The starting design is a 125-residue nanobody modelled against a 99-residue segment of 4-chlorobenzoate–CoA ligase from Micrococcales. It sits mainly on its CDR3 loop, which runs alongside a β-strand of the target. All structures and binding outcomes described here come from computation, and none has been measured.

Target sequence: MNVSPDAVEHVLADVDGVAEACVVGLPDDEWGQSVTAVLVLRPGATAPTLATVRAAVAGRLGAPSAPRGVVVVGSLPLRGPGKPDRSAVAVLARDLLAH

Starting nanobody sequence: QVQLQESGGGLVQAGGSLRLSCAASGRTFSIKYVGWFRQAPGKEREFVAAIRRNVTNTKYVDSVKGRFTISRDNSKNTVYLEMNSLKPEDTAVYYCGATEFIPVDVVIVDLYPYWGQGTQVTVSS

Predicted complex (target, then binder):
């Protein structure tokens, strides 16, 4: 099932506490392949719960689009000014999920 | 959706040992990290130790390395903190926190949305 990373990122940017989001598809030991959201939190914000993140995405885009994995980083790797490097984000997320 | 309950605190003499437990209930399968934090009067809650659910991965604050051991029993949904060679400066309320996210830095309190009510550890001279 194909998930639109851009659509999910748009929804996640509206979740309280989330400053930035980048979405990648990664292997998941429990579900095989999963949508993974890489989030930057707003300064001083407490992270949302997974239920909140999944409900926001499922409500607007359907359950298959809802992230099963979430990684929180201090900043997203960039390809240019204001442009996240999705390949670099995927590598970072995979490494963090594995360790 | 996740409930945490600490136990095992108490009064102990310096040099003694205690074992804390953090029992989780609810949607526990989604938990990625459990961390122990502590708060002494007048201080902020500080990181003590964290353990990842399905990978052998632990982290400790330097002041407890070699003295404290974090472990887990997945069949009981429980994380333990074995505290040996206790010092008066270890006196605090110990809290367990849980997160369903993988943080780049597990020591940051704001990354844990779920908390227990805490258990008091008092180490006397």
């Amino acid at each position: 099932m194909n998930v639109s990373p851009d659509a999910v990122e748009h929804v996640l940017a509206d979740v309280d506490g989330v400053a930035e989001a980048c979405v990648v598809g990664l292997p998941d030991d429990e579900w095989g392949q999963s949508v993974t959201a890489v989030l930057v939190l707003r300064p001083g914000a407490t992270a949302p719960t997974l239920a909140t993140v999944r409900a926001a995405v499922a409500g607007r885009l359907g359950a298959p689009s809802a992230p099963r994995g979430v990684v929180v980083v201090g900043s997203l790797p960039l390809r240019g000014p204001g442009k996240p490097d999705r390949s670099a984000v995927a590598v970072l997320a995979r490494d963090l999920l594995a360790h | 959706q996740v409930q945490l309950q600490e136990s095992g605190g108490g009064l102990v003499q310096a040099g003694g040992s205690l074992r804390l437990s953090c029992a989780a209930s609810g949607r526990t399968f989604s938990i990625k990290y459990v961390g122990w934090f502590r708060q002494a009067p007048g201080k902020e809650r500080e990181f003590v130790a964290a353990i990842r659910r399905n990978v052998t991965n632990t982290k400790y604050v330097d002041s407890v390395k070699g003295r404290f051991t974090i472990s887990r029993d997945n069949s009981k949904n429980t994380v333990y903190l074995e505290m040996n060679s206790l010092k008066p400066e270890d006196t605090a309320v110990y809290y367990c926190g849980a997160t369903e996210f993988i943080p780049v830095d597990v020591v940051i309190v704001d990354l844990y949305p779920y908390w227990g009510q805490g258990t008091q550890v008092t180490v006397s001279s």

Numbering is sequential along each chain and follows no antibody scheme. In CDR3, Ile102 and Val104 form backbone hydrogen bonds with the target strand Val70–Val72, Phe101 lies against target Ala47–Leu50, Val70 and Val72, and Leu111 also touches Val72. Binder Glu100, Asp110, Pro113 and Tyr114 line the target stretch from Ala45 to Leu50. In CDR2, Arg52 and Asn57 hydrogen-bond to the backbone at the target's C-terminal end, and Arg53 forms a salt bridge with target Glu30. Phe29 of CDR1 rests on target Trp31.

Each step makes substitutions in the binder and is compared with the reference, the best design up to that point.

Under p.Tyr33Glu/p.Tyr114Phe, predicted affinity for the target goes down. In the reference, Tyr33 only grazes target His99 and Tyr114 rests on target Thr49. The variant cannot be placed reliably, so the cost of the new charge cannot be separated from that of the missing hydroxyl. The starting design remains the reference.

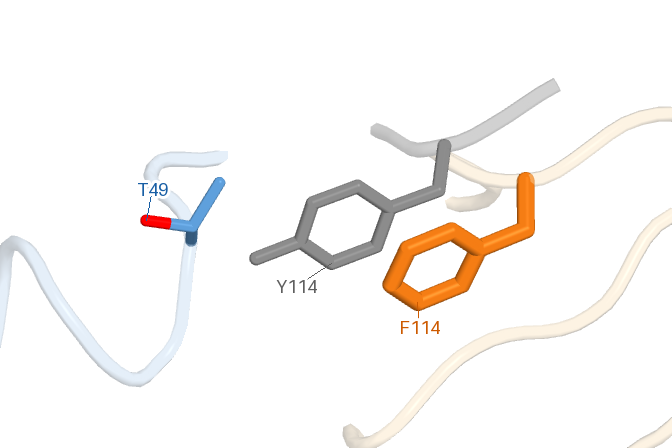
The p.Tyr114Phe site beside target Thr49, with the old side chain in gray, the new one in orange and target residues in blue. Throughout, dashed lines are the polar contacts of just the one model drawn; some don't hold up in repeat predictions, and the text doesn't count them.

For p.Arg52Asn/p.Phe101Trp, the model indicates a probable large impairment. Arg52 hydrogen-bonds to the backbone of target Leu96, Leu97 and His99, a span that asparagine may be too short to cover. Tryptophan may also crowd the space Phe101 fills between target Leu50 and Val72. No dependable pose emerges to test either idea, and the pair is dropped.

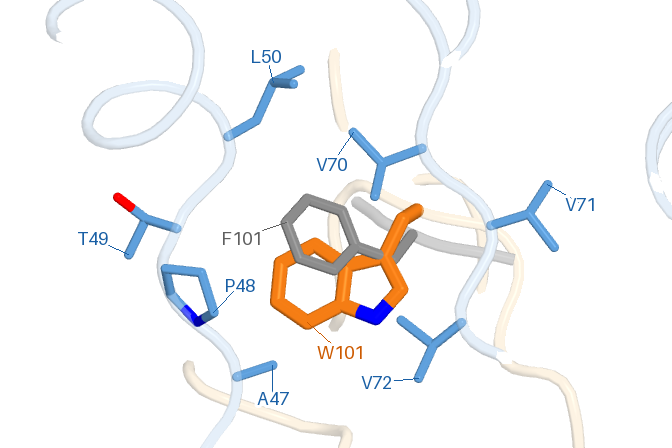
The p.Phe101Trp variant laid onto the earlier design's pose, with target Ala47–Leu50 and Val70–Val72.

The binder is next changed by p.Ser30Arg, and what follows for predicted binding is severe impairment. Ser30, in CDR1, makes only glancing contact with target Leu50, and the variant has no well-defined placement. So small a contact does not explain the loss, though a long cation may be unwelcome near target Leu50 and Arg54. Serine stays.

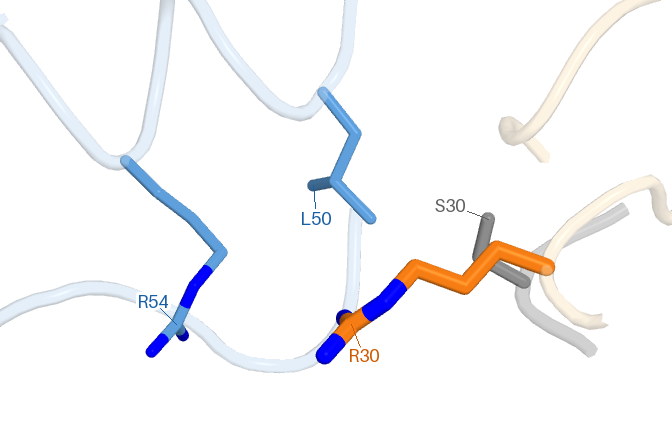
The p.Ser30Arg site with target Leu50 and Arg54.

With p.Arg52Val/p.Glu100Tyr, computed affinity is greatly worsened. Valine cannot make the side-chain hydrogen bonds of Arg52, and tyrosine replaces a glutamate that both touches target Leu50 and bonds to its backbone. Two polar anchors are thus altered at once, and the model settles on no pose. Neither substitution is kept.

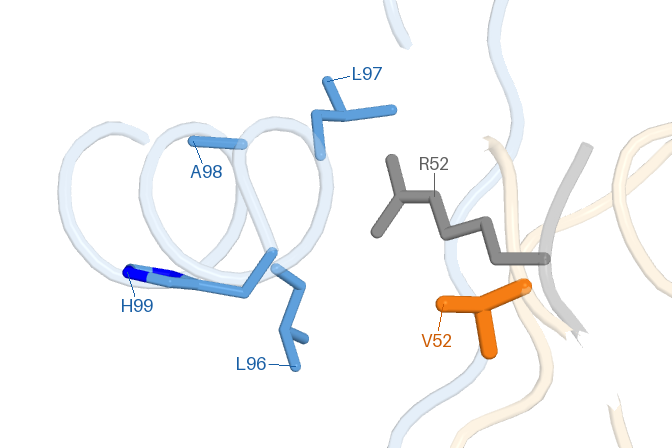
The p.Arg52Val variant laid onto the earlier design's pose, with target Leu96–His99.

Taken as a pair, p.Glu100Gly/p.Phe101His appears to disfavor binding strongly in the model. Glycine removes the side chain that engages target Leu50, while histidine brings a more polar ring to the largely nonpolar surface under Phe101. Either could be responsible, and the variant's position is too uncertain to say. The reference is unchanged.

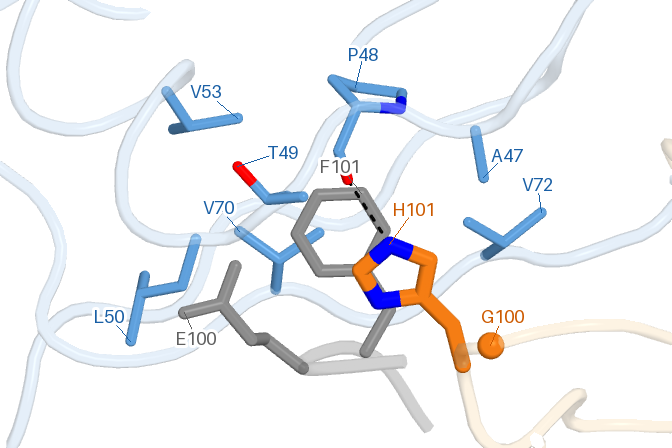
The p.Glu100Gly/p.Phe101His sites with target Ala47–Leu50, Val53, Val70 and Val72.

Under p.Ile102Tyr/p.Asp110Asn, predicted affinity goes up. Tyr102 preserves the backbone pairing with target Val70 and Val72 and the contacts with Val71 and Leu97, though not that with Leu96. Asn110 keeps the contacts of Asp110 with target Ala45 and Ala47 and adds hydrogen bonds to the backbone of Gly44 and Ala45. An amide can donate to carbonyl oxygens where a carboxylate cannot, which may contribute, but neither substitution is tested alone. This variant becomes the reference.

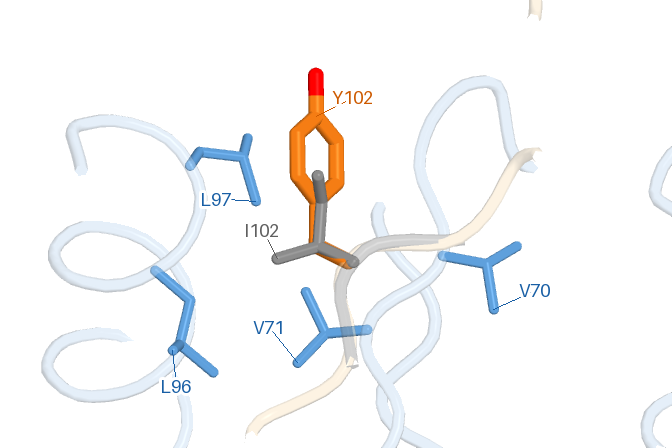
The p.Ile102Tyr site with target Val70, Val71, Leu96 and Leu97.

For p.Arg52Tyr/p.Asn110Leu, the prediction is a probable large impairment. Tyr52 merely brushes target His99, giving up the hydrogen bonds of arginine. Leu110 lies against target Gly44–Thr46 and keeps the main-chain bond to Ala47, but has no side-chain donor. Binder Val104 also loses touch with target Leu96. The added nonpolar contact seems not to repay the lost hydrogen bonds, and the pair is set aside.

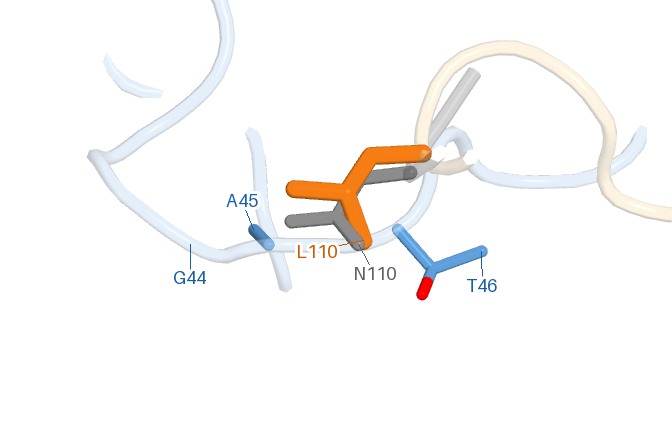
The p.Asn110Leu site with target Gly44, Ala45 and Thr46.

The substitutions p.Glu100Asp/p.Val104Arg bring a marked impairment of predicted binding. Aspartate shortens the reach toward the backbone of target Leu50, and arginine puts a long, charged side chain where Val104 meets target Val73 and Leu96. Both are plausible liabilities, but no trustworthy pose is available to distinguish them. Neither is carried forward.

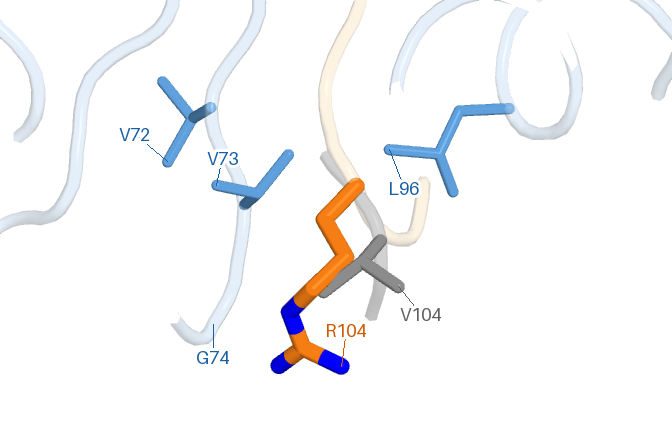
The p.Val104Arg site with target Val72–Gly74 and Leu96.

With p.Val104Ile/p.Pro113Asn, computed affinity is worsened. Ile104 reproduces the contacts of valine, and Asn113 stays on target Thr49 while adding hydrogen bonds to the backbone of Ala47 and Pro48. Binder Asn110 gains contact with target Thr46, and Arg52 loses its nonpolar contact with target Leu97. These contacts do not readily explain the decline, although losing proline could loosen the loop. The reference stands.

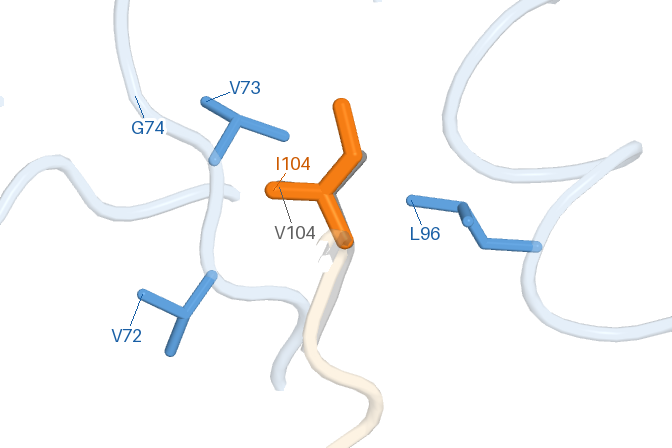
The p.Val104Ile site with target Val72–Gly74 and Leu96.

Taken on its own, p.Phe101Lys appears strongly unfavorable to binding in the model, which finds no convincing placement. The reference phenylalanine covers a patch that includes target Leu50, Val70 and Val72. Burying a charge there would cost hydration with no evident partner in return, suggesting that this position needs a nonpolar side chain. Lysine is not adopted.

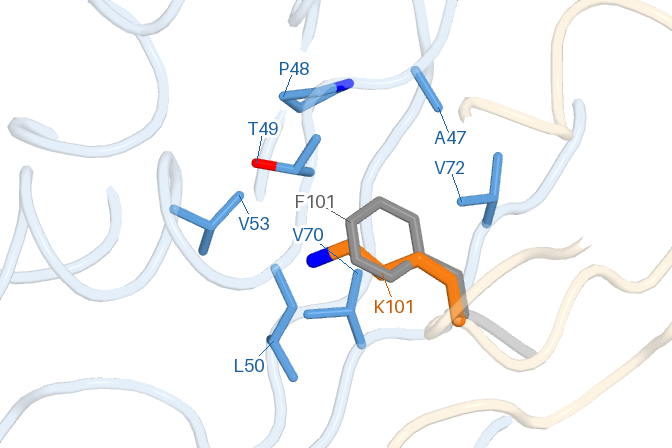
The p.Phe101Lys variant laid onto the earlier design's pose, with target Ala47–Leu50, Val53, Val70 and Val72.

Under p.Leu111Asp, predicted affinity goes down sharply. Leu111 lies against target Val72, whereas Asp111, in a binder that now sits differently, touches target Leu50 and hydrogen-bonds to the backbone of Leu50 and Ala51. The shift suggests that a carboxylate is poorly suited to the original nonpolar site. Leucine remains in the reference.

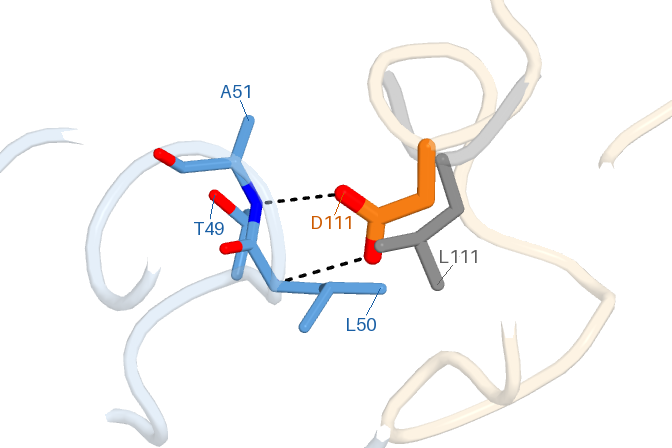
The p.Leu111Asp site with the old binder laid onto the new pose, showing target Thr49, Leu50 and Ala51.

For p.Tyr114Ile, the model points to a probable impairment. Isoleucine does not sustain the contact of tyrosine with target Thr49. Binder Pro113 gains contact with target Pro48, but Arg52 and Val104 lose some of their hold on target Leu96 and Leu97. The tyrosine may therefore help to seat the binder as a whole, and it is retained.

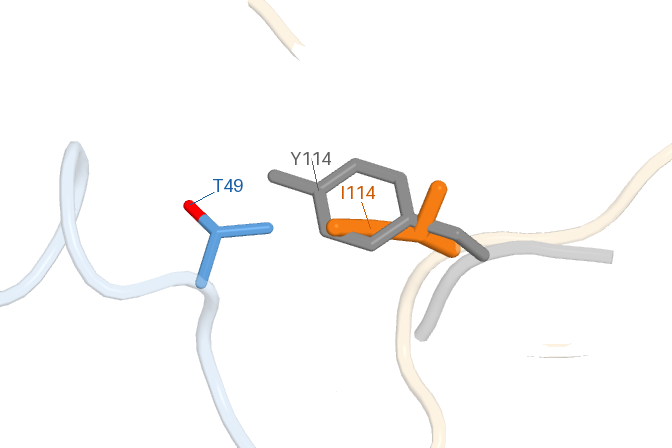
The p.Tyr114Ile site with target Thr49.

The binder is then changed by p.Leu111Tyr, and what follows for predicted binding is a large enhancement. Tyr111 keeps the contact with target Val72 and extends to target Leu41, so the ring probably covers nonpolar surface that leucine leaves open. Binder Tyr102 also gains contact with target Leu96. The improvement comes despite the loss of the Arg52 contact with the side of target Leu97 and the Asn110 bond to target Gly44. This variant becomes the reference.

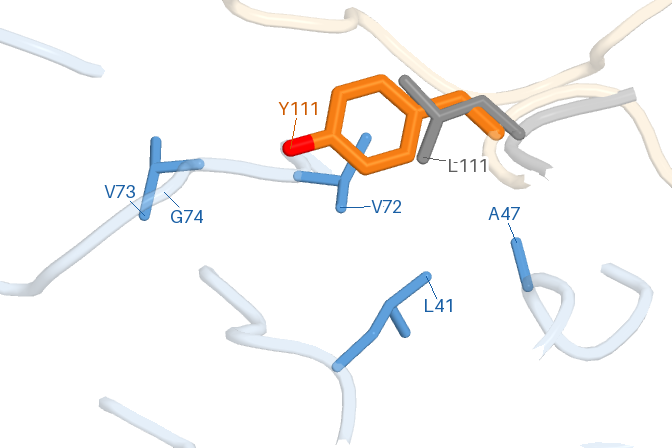
The p.Leu111Tyr site with target Leu41, Ala47 and Val72–Gly74.

With p.Tyr111Trp, computed affinity is greatly worsened. Tryptophan touches target Val73 and Gly74 as well as Leu41 and Val72. However, binder Tyr102 loses target Leu96, and the side-chain bond of Asn110 moves from target Ala45 to Gly44. The larger ring may displace its neighbors, so wider contact need not mean a better fit. Tyrosine stays.

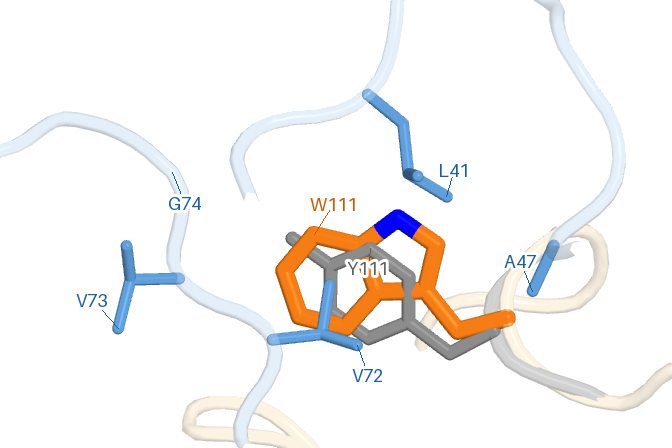
The p.Tyr111Trp site with target Leu41, Ala47 and Val72–Gly74.

Taken together, p.Pro103Leu/p.Tyr112Ser appears to disfavor modelled binding heavily, and the pose becomes uncertain. Pro103 only skims target Val72 and Leu96, as Tyr112 does target Thr46, so direct contacts offer little explanation. One or both residues may instead support the shape of CDR3. The pair is discarded.

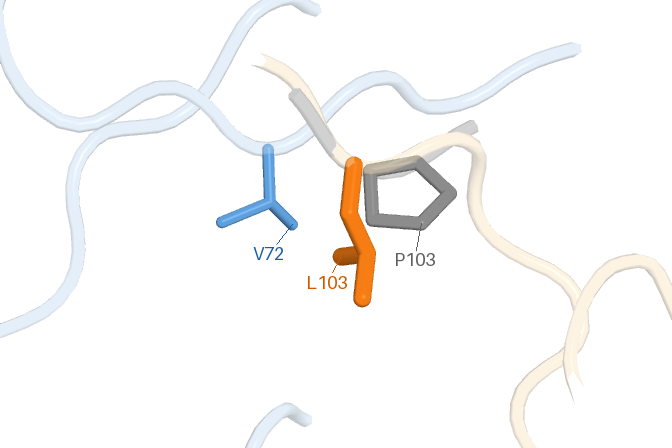
The p.Pro103Leu site with target Val72.

Under p.Phe101Leu/p.Val109Ser, predicted affinity holds about steady. Leu101 keeps target Leu50, Val70 and Val72 while giving up Ala47–Thr49, and binder Val104 gains contact with Val72. Neither valine nor serine at 109 has a persistent target contact. The nonpolar core of the patch thus seems to matter more at 101 than an aromatic ring does. The reference is unchanged.

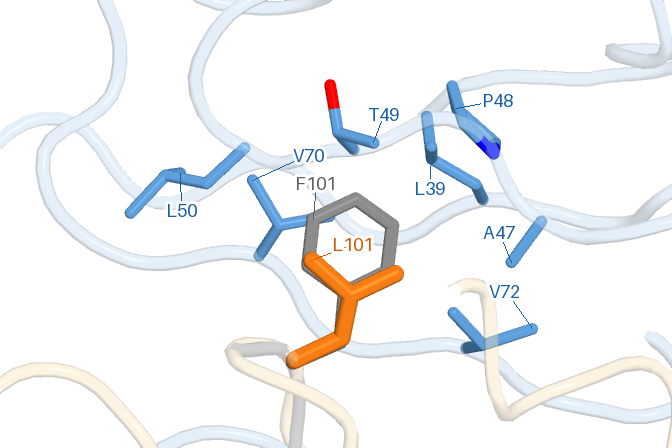
The p.Phe101Leu site with target Leu39, Ala47–Leu50, Val70 and Val72.

For p.Arg52Lys/p.Pro103Ile, the prediction is a probable wash. Lys52 still touches and hydrogen-bonds to target His99, but loses the bonds to Leu96 and Leu97. Ile103 meets target Val72 more fully than proline does, and binder Asn110 regains its bond to target Gly44. Losses and gains may offset each other, and proline is evidently not indispensable at 103. The pair is not adopted.

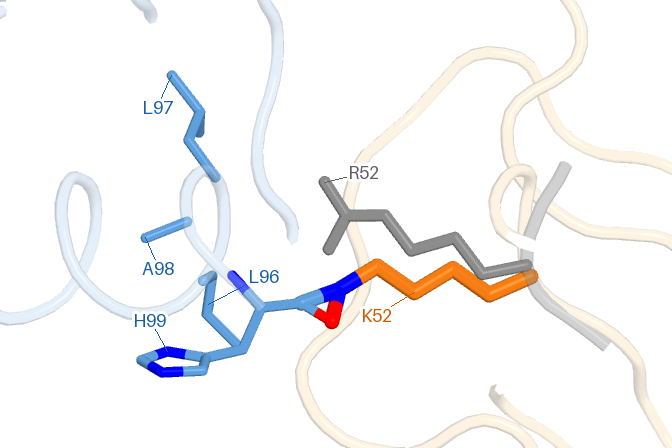
The p.Arg52Lys site with target Leu96–His99.

The substitutions p.Phe101Leu/p.Val104Ala bring an enhancement of predicted binding. Leu101 again confines itself to target Leu50, Val70 and Val72, and Ala104 keeps both the backbone bond to target Val72 and the contact with Val73. Smaller side chains may let the strands settle together, although the contacts show no clear cause. The earlier neutral pair containing Leu101 hints at a role for Ala104 without isolating it. This variant becomes the reference.

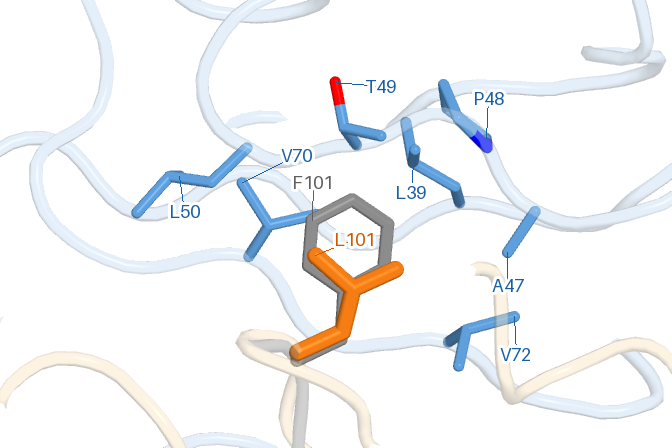
The p.Phe101Leu site with target Leu39, Ala47–Leu50, Val70 and Val72.

With p.Ala104Leu/p.Tyr111Leu, computed affinity is greatly worsened. Leu104 adds contact with target Leu96, but Leu111 loses target Leu41 and a hydrogen bond that Tyr111 makes to the backbone of target Val73 in this reference. Binder Glu100 loses its bond to target Leu50 and Tyr114 leaves Thr49, while Tyr102 and Asn110 gain minor footholds on target Val70 and Gly44. Removing Tyr111 probably contributes, given its earlier effect alone, though bulk at 104 may also count. The pair is dropped.

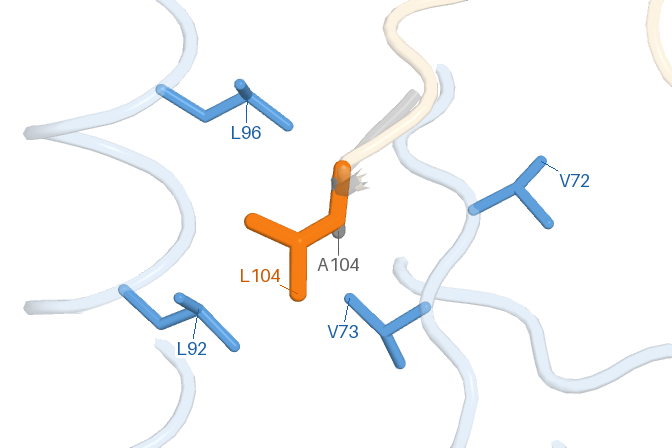
The p.Ala104Leu site with target Val72, Val73, Leu92 and Leu96.

The best design overall carries p.Phe101Leu/p.Ile102Tyr/p.Val104Ala/p.Asp110Asn/p.Leu111Tyr, all in CDR3. It is predicted to bind far better than the starting design, and its interface is modelled with confidence.

Final nanobody sequence: QVQLQESGGGLVQAGGSLRLSCAASGRTFSIKYVGWFRQAPGKEREFVAAIRRNVTNTKYVDSVKGRFTISRDNSKNTVYLEMNSLKPEDTAVYYCGATELYPADVVIVNYYPYWGQGTQVTVSS

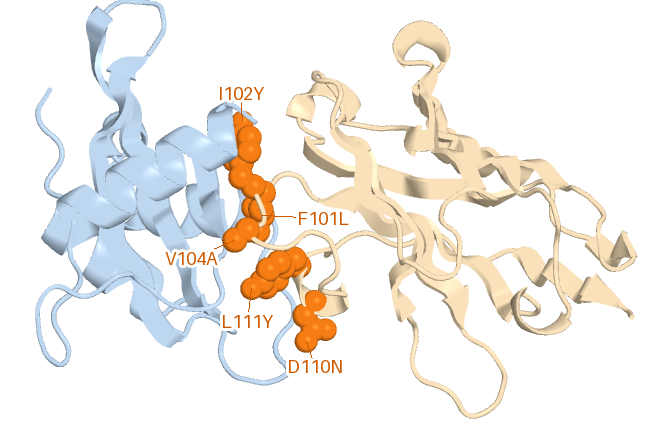
The whole final complex, with the target in pale blue, the binder in pale orange and side chains that differ from the start as orange spheres.

For this target, the predictions favor a CDR3 that pairs with the Val70–Val72 strand through the backbone of binder positions 102 and 104 and covers the nonpolar surface around it. Position 101 suits leucine or phenylalanine against target Leu50, Val70 and Val72. Tyrosine fits at 102, beside target Val71, Leu96 and Leu97, and alanine suffices at 104. The clearest preference is for tyrosine at 111, which reaches target Leu41 and Val72 and can hydrogen-bond to the backbone of Val73.

Around this core, the predictions favor polar side chains that engage the target backbone, although the evidence comes from paired substitutions. These are arginine, or possibly lysine, at binder position 52 for the target's C-terminal end, glutamate at 100 for target Leu50, and asparagine at 110 for target Ala45. Pro113 and Tyr114 are best left on target Thr49.

The predictions disfavor lysine at 101, aspartate or tryptophan at 111, arginine at 30 and isoleucine at 114, each tested alone. Less certainly, they disfavor uncharged replacements at 52 and side chains larger than valine at 104. Additional contacts are not expected to help when they come at the expense of those already holding the loop in place.